# Redesigning a minibinder for 5-carboxymethyl-2-hydroxymuconate Delta-isomerase

The target is bacterial 5-carboxymethyl-2-hydroxymuconate Delta-isomerase.

Target sequence: MPHFILHCSTDILEIHSIDTINQAVSMMAGDSGLFEIADIKVRVDSYDKYLVGHEKVPFIHVFSHIMQGRTVSQRQNLSQTIVRGLATMFPKVSNIAMNIYEFEKSTYCNTKMLEHEVF

Starting binder: NHHHLSHGDEERRRELRAINLEAHGAFVEIRAGLLRRLAELREEQRRNGSEEVAEAIAEAQRYLALINRLIAKVRAMLAQ

Structure prediction before any mutation:
Amino acid sequence: MPHFILHCSTDILEIHSIDTINQAVSMMAGDSGLFEIADIKVRVDSYDKYLVGHEKVPFIHVFSHIMQGRTVSQRQNLSQTIVRGLATMFPKVSNIAMNIYEFEKSTYCNTKMLEHEVF
Amino acid sequence: NHHHLSHGDEERRRELRAINLEAHGAFVEIRAGLLRRLAELREEQRRNGSEEVAEAIAEAQRYLALINRLIAKVRAMLAQ
Repeated sequence: MPHFILHCSTDILEIHSIDTINQAVSMMAGDSGLFEIADIKVRVDSYDKYLVGHEKVPFIHVFSHIMQGRTVSQRQNLSQTIVRGLATMFPKVSNIAMNIYEFEKSTYCNTKMLEHEVF
Repeated sequence: NHHHLSHGDEERRRELRAINLEAHGAFVEIRAGLLRRLAELREEQRRNGSEEVAEAIAEAQRYLALINRLIAKVRAMLAQ
């Protein structure tokens, strides 16, 4: 159920394709050991029109959403691993960041949870 | 009967393989760059050792460990 949504300037995609970026982010999230591999969802949004401060310089930001219950240390290690990996893939990009939002477990629903429901 | 099996499934498998082949190539190129960087840092450490250079070596080694894990994962996917 975790989502990793990478937002970037379109010049990022001249360096590595969306498919390569998605594979890298998915594998780095899987490397954390926090998730079932089949549950990891990744995607890229790119922007032609944007500003960083008052300039049009390259940027990458990962918005992530994971289920509550991981420790601060686990979340910190996850974001550091992914940002480190992206910095390795994009060594000339200085604006790389990631944050982690948490889903509330009691309000989250997916179709697998409904498979055990009986009428 | 054999026609049920999978024009869509076969196309999907080909697409995933192409994605993984591209990712593998990119990761291998990244690793080559890291190995060159590491060789340069080690030579600098030999000539002019410092805590700053030692820290850069340790960081490059962490990146190398990560990229090696990614290469191993993508190779496992390609072997299927």

All structures and binding changes here are computed predictions, not laboratory observations.

## Round 1

What does I30V/K73N do? Binder Ile30 rests against target His16 and Met89, and binder Lys73 against target Met27 and Asp31.

Prediction: The pair is expected to enhance affinity and becomes the incumbent, the design to build on. Val30 meets target Thr88 and Met89, while Asn73 keeps target Met27 and hydrogen-bonds to Asp31. Either replacement could be responsible.

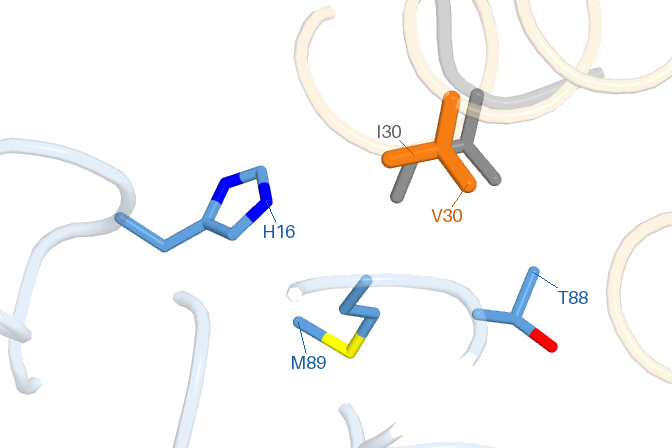
I30V beside target His16, Thr88 and Met89, with the old side chain gray, the new one orange and target residues blue. The close-ups each come from a single predicted structure, whose polar contacts are dashed; only those that persist from model to model count as bonds in the text.

## Round 2

How does A23F fare? Binder Ala23, on the first helix, sits against target Thr20.

Prediction: It is far inferior by the score. No reliable binding arrangement emerges, perhaps because a rigid ring cannot fit where a methyl group sits.

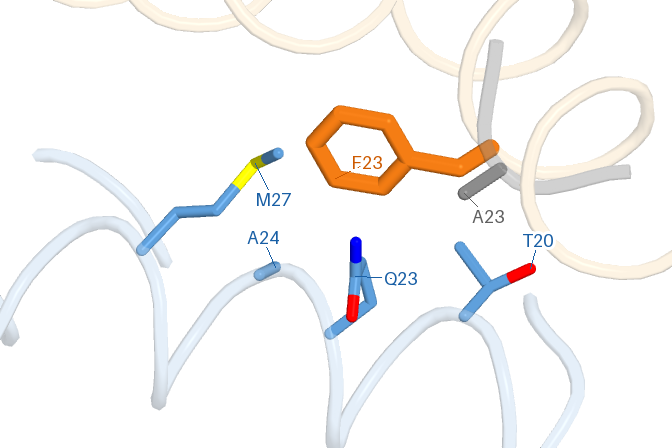
A23F with target Thr20, Gln23, Ala24 and Met27.

## Round 3

What about N20F/E22G? Binder Asn20 hydrogen-bonds to target Gln23, and binder Glu22 to target Ser17 and Thr20, near the like-charged Asp19.

Prediction: Affinity is expected to be sharply reduced. Phe20 touches target Gln23 and Gly22 grazes target Thr20, but their hydrogen bonds vanish, as does binder Asn73's. Those polar losses probably outweigh any relief from charge repulsion.

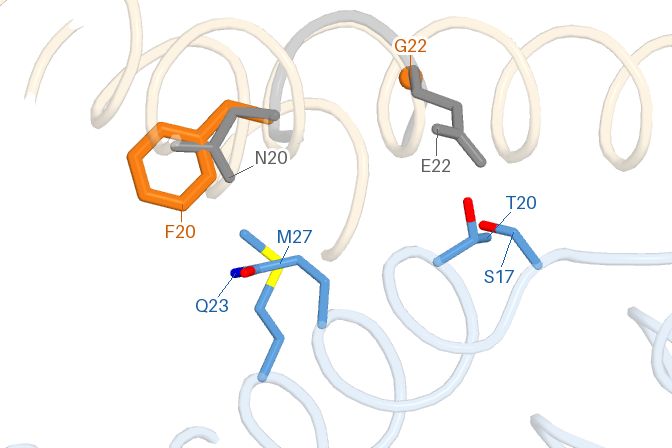
N20F/E22G with target Ser17, Thr20, Gln23 and Met27.

## Round 4

What follows from F27V? Binder Phe27 lies against target Ala24 and Met89.

Prediction: The replacement is predicted to be strongly deleterious, and the binder's placement becomes uncertain. Valine is probably too short to span this hydrophobic patch.

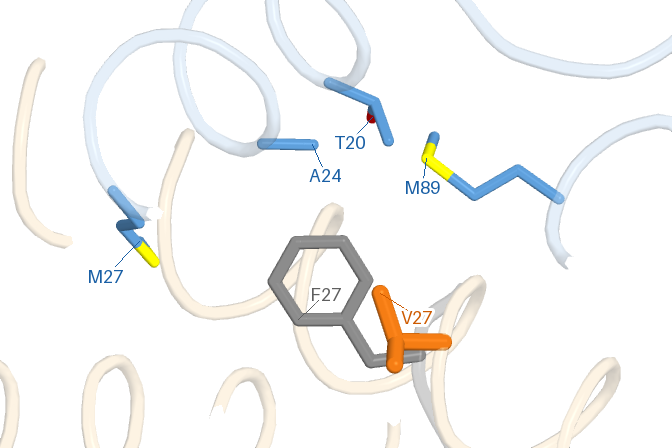
F27V among target Thr20, Ala24, Met27 and Met89.

## Round 5

How does I19E/L66K compare? Binder Ile19 contacts target Asp19 and Gln23; binder Leu66, on the second helix, contacts target Met28, Arg84 and Gly85.

Prediction: It is far inferior by the score, with no dependable docking geometry. Repulsion is plausible at both sites, since Glu19 would face the target's Asp19 and Lys66 its Arg84.

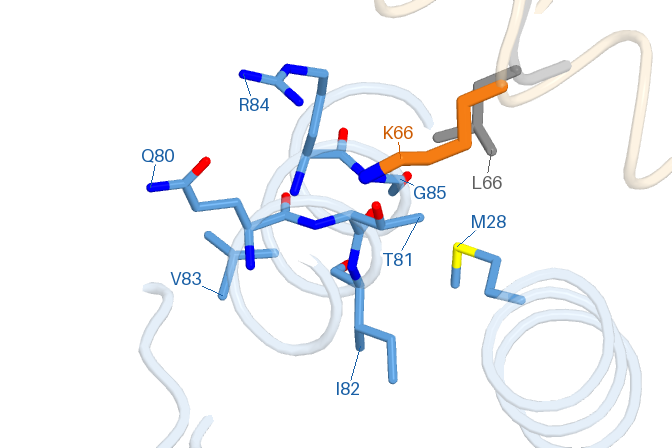
L66K overlaid on the earlier design's pose, near target Met28, Arg84 and Gly85.

## Round 6

What happens with F27L/L70F? Binder Phe27 meets target Ala24 and Met89, while binder Leu70 skims target Ala24, Met27 and Met28.

Prediction: The swap is expected to reduce affinity greatly, and the complex cannot be modelled confidently. Moving the ring may leave a hollow at one site and crowd the other.

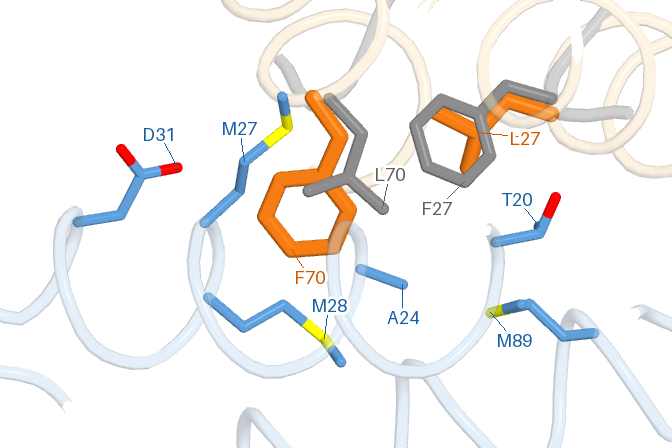
F27L/L70F overlaid on the earlier design's pose, near target Ala24, Met27, Met28 and Met89.

## Round 7

What does N73F change? Binder Asn73 touches target Met27 and hydrogen-bonds to Asp31.

Prediction: It is predicted to be deleterious. Phe73 retains target Met27, which binder Phe27 now also reaches, but the ring cannot hydrogen-bond to target Asp31, the likely cost.

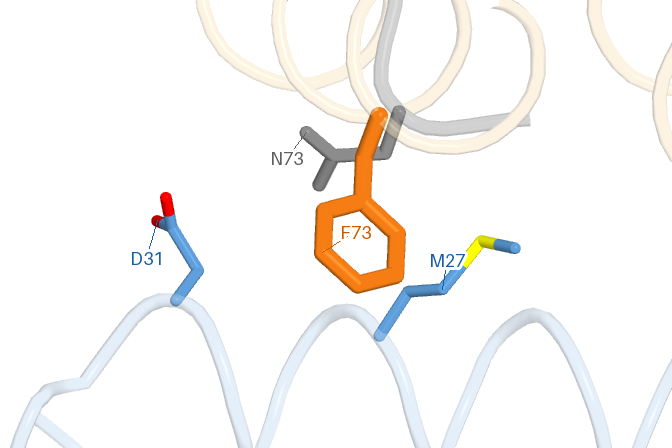
N73F beside target Met27 and Asp31.

## Round 8

And A23I/N73L? Binder Ala23 adjoins target Thr20, and binder Asn73 engages target Met27 and Asp31.

Prediction: By the score, this pair is far inferior. Its contacts cannot be trusted, but branched isoleucine may crowd a tight spot, and leucine lacks asparagine's hydrogen-bonding amide.

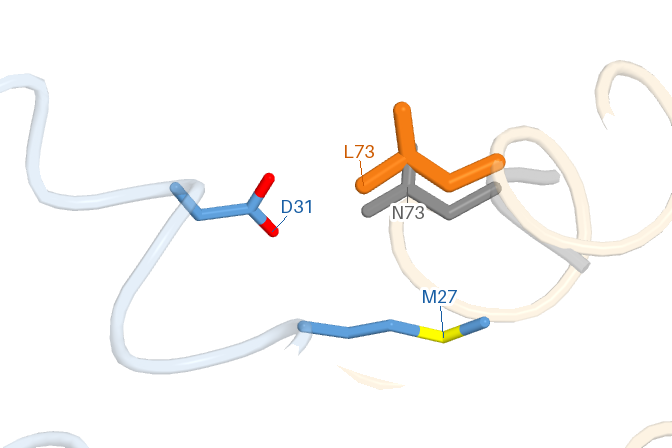
N73L overlaid on the earlier design's pose, beside target Met27 and Asp31.

## Round 9

What comes of L16M/R37H? Neither Leu16 nor Arg37, both on the binder's first helix, touches the target consistently.

Prediction: The pair is predicted to be beneficial and joins the incumbent. Met16 just brushes target Gln23, and His37 makes no lasting contact, so the interface does little to explain the gain.

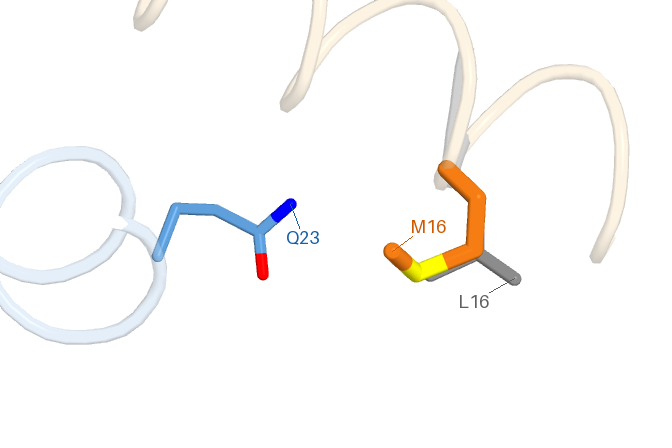
L16M near target Gln23.

## Round 10

How does V30W/M77L perform? Binder Val30 nestles against target Thr88 and Met89; binder Met77 grazes target Gln23 and Met27.

Prediction: A large reduction in affinity is expected. Trp30 reaches target Met28 and Gly85 and hydrogen-bonds to Thr88, while Leu77 brushes target Gln23. However, binder positions 27 and 30 both lose target Met89, suggesting that the bulky indole disturbs the fit.

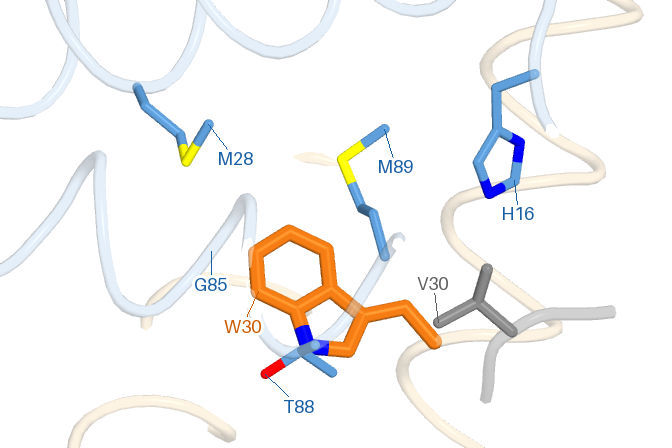
V30W with target His16, Met28, Gly85, Thr88 and Met89.

## Round 11

What is the effect of Y63Q? Binder Tyr63, on the second helix, leans on target Arg84 and Thr88.

Prediction: It is expected to enhance affinity greatly and is carried forward. Gln63 keeps both partners, and binder Arg62 now settles against target Arg84. The slimmer, flexible amide may give that target arginine more room while suiting its polar surroundings.

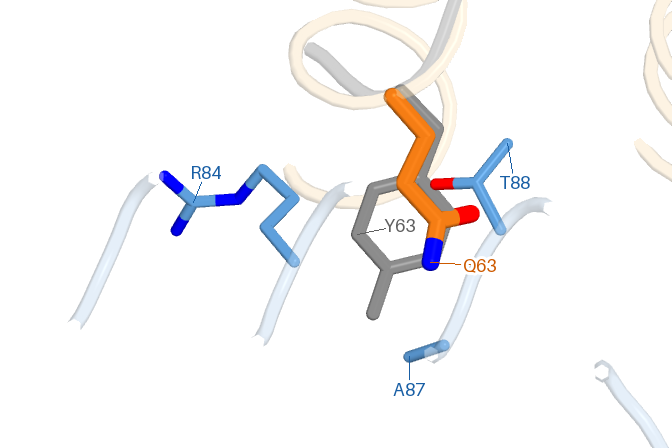
Y63Q beside target Arg84, Ala87 and Thr88.

## Round 12

Where does A26D/L66A lead? Binder Ala26 lightly touches target His16 and Thr20; binder Leu66 covers target Met28, Thr81, Arg84 and Gly85.

Prediction: The pair is predicted to be neutral, so the incumbent stays. Asp26 hydrogen-bonds to target His16 and Thr20, whereas Ala66 merely grazes target Thr88. New polar bonds may offset the lost packing.

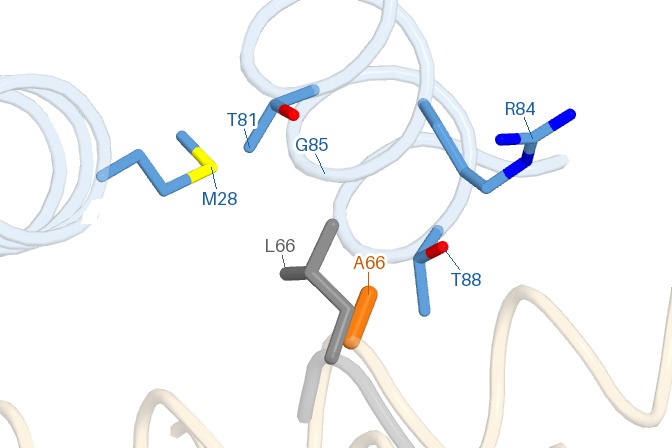
L66A with target Met28, Thr81, Arg84, Gly85 and Thr88.

## Round 13

What does A23M do? Binder Ala23 now contacts target Thr20 and Gln23.

Prediction: It is inferior by the score. Met23 adds target Ala24 and Met27, but binder Leu66 loses target Met28, Thr81 and Gly85. A longer side chain here may lever part of the second helix away.

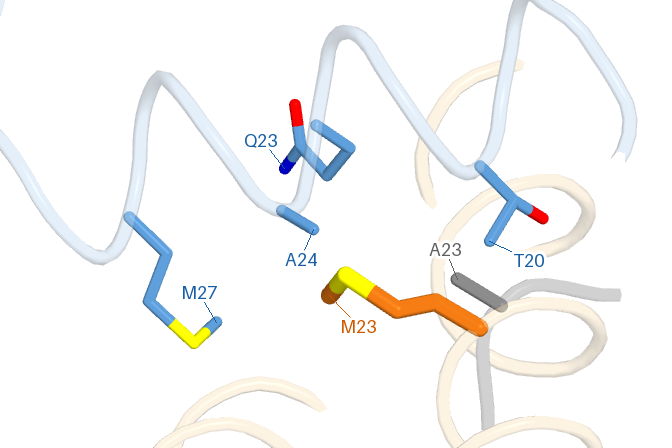
A23M among target Thr20, Gln23, Ala24 and Met27.

## Round 14

How about L66F/N73H? Binder Leu66 sits among target Met28, Thr81, Arg84 and Gly85, and binder Asn73 by target Met27 and Asp31.

Prediction: Together they are expected to reduce affinity. His73 preserves the hydrogen bond to target Asp31, but Phe66 keeps only target Met28 and Gly85, and binder Glu59 loses its salt bridge to target Arg84. The phenyl ring seems the likelier cause.

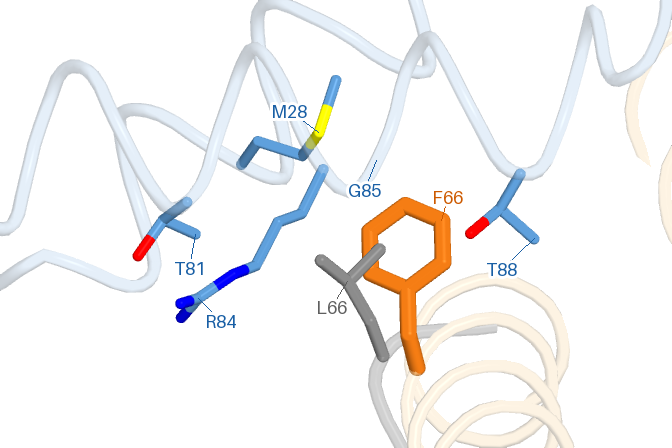
L66F with target Met28, Thr81, Arg84, Gly85 and Thr88.

## Round 15

What results from E59Q/L66F? Binder Glu59 pairs with target Arg84, part of the patch under binder Leu66.

Prediction: This combination is predicted to be deleterious. Gln59 has no stable partner, Phe66 only skims target Thr81, and binder Arg62 and Gln63 leave target Arg84. Lost charge and added bulk could both contribute.

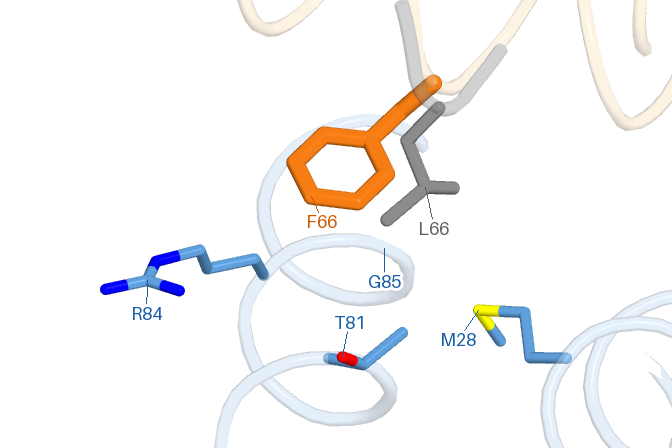
L66F near target Met28, Thr81, Arg84 and Gly85.

## Round 16

What about E59K alone? Binder Glu59 forms the salt bridge with target Arg84.

Prediction: The charge reversal is inferior by the score. Lys59 finds no lasting contact, and binder Arg62 and Gln63 stop resting on target Arg84. The bridge probably positions that arginine for these neighbours.

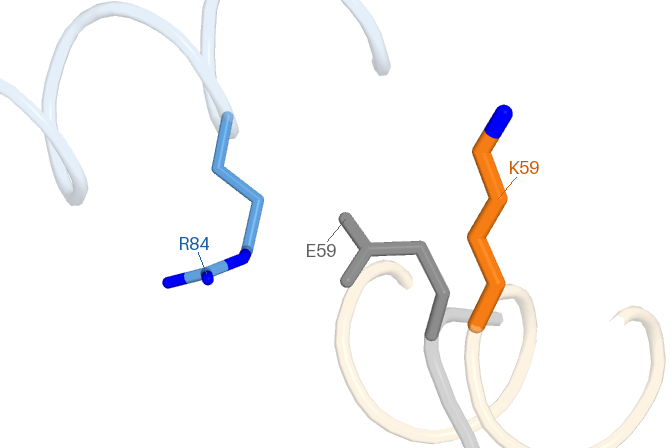
E59K with target Arg84.

## Round 17

How does M16L/V30M fare? Binder Met16 brushes target Gln23, and binder Val30 touches target Thr88 and Met89.

Prediction: It is expected to reduce affinity substantially. Leu16 loses its light contact; Met30 adds target His16, but binder Phe27 loses target Met89. Crowding is plausible, although reverting position 16 may also matter.

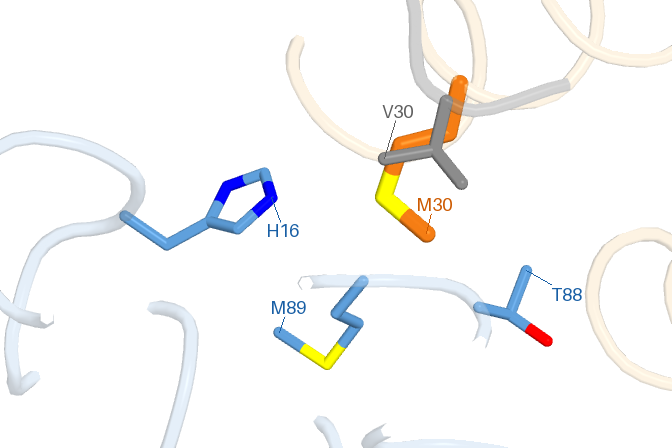
V30M beside target His16, Thr88 and Met89.

## Round 18

What happens with A23T? Binder Ala23 lies against target Thr20 and Gln23.

Prediction: The replacement is predicted to be neutral and is not kept. Thr23 retains target Gln23 and hydrogen-bonds to Thr20, while binder Glu22 loses its bond to that same residue. This modest side chain apparently fits, trading one bond for another.

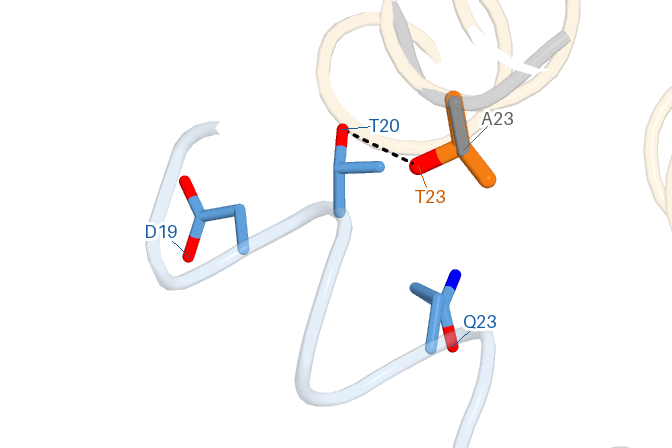
A23T with target Asp19, Thr20 and Gln23.

## Round 19

What does Q63V/N73F bring? Binder Gln63 contacts target Arg84 and Thr88; binder Asn73 contacts target Met27 and Asp31.

Prediction: The variant is inferior by the score. Val63 keeps only target Thr88 and Phe73 only target Met27, while binder Arg62 and Leu66 no longer press on target Arg84. Nonpolar side chains seem to serve the two charged target residues poorly.

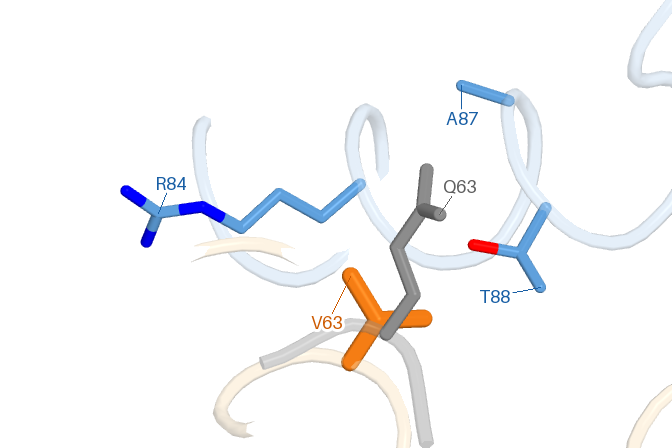
Q63V near target Arg84, Ala87 and Thr88.

## What this target wants

The best design overall is the incumbent from round 11, carrying L16M/I30V/R37H/Y63Q/K73N. It is far superior to the start by the score, with a confidently predicted interface.

Final binder: NHHHLSHGDEERRREMRAINLEAHGAFVEVRAGLLRHLAELREEQRRNGSEEVAEAIAEAQRQLALINRLIANVRAMLAQ

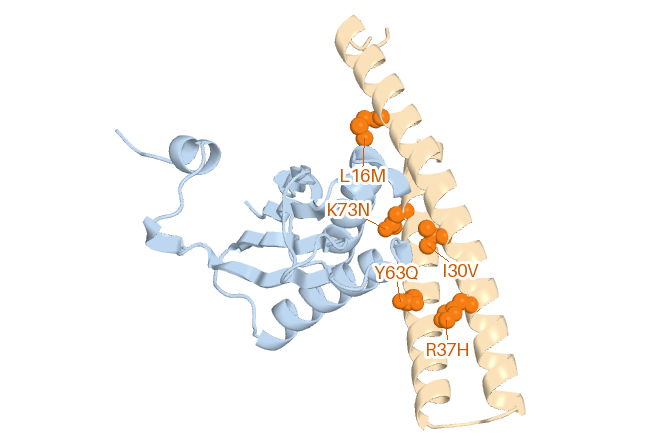
The final complex, with the target pale blue, the binder pale orange and side chains that differ from the start as orange spheres.

On the binder's first helix, the predictions favor a small residue at 23 and phenylalanine at 27, against target Ala24 and Met89. Paired replacements also point to compact valine at 30 and hydrogen-bonding residues at 20 and 22, facing target Gln23, Ser17 and Thr20.

On the second helix, they favor surrounding target Arg84 with an acid at 59, glutamine at 63 and, less certainly, leucine at 66. Binder Leu70 and Val74 cover target Met27, and position 73 does best with a hydrogen-bond donor for target Asp31.

The predictions disfavor bulk at binder position 23, and probably at 30 and 66, along with a smaller residue at 27, a positive charge at 59 and a hydrophobe at 73. Extra contacts at one position can come at the expense of others, so judge each replacement across the whole interface.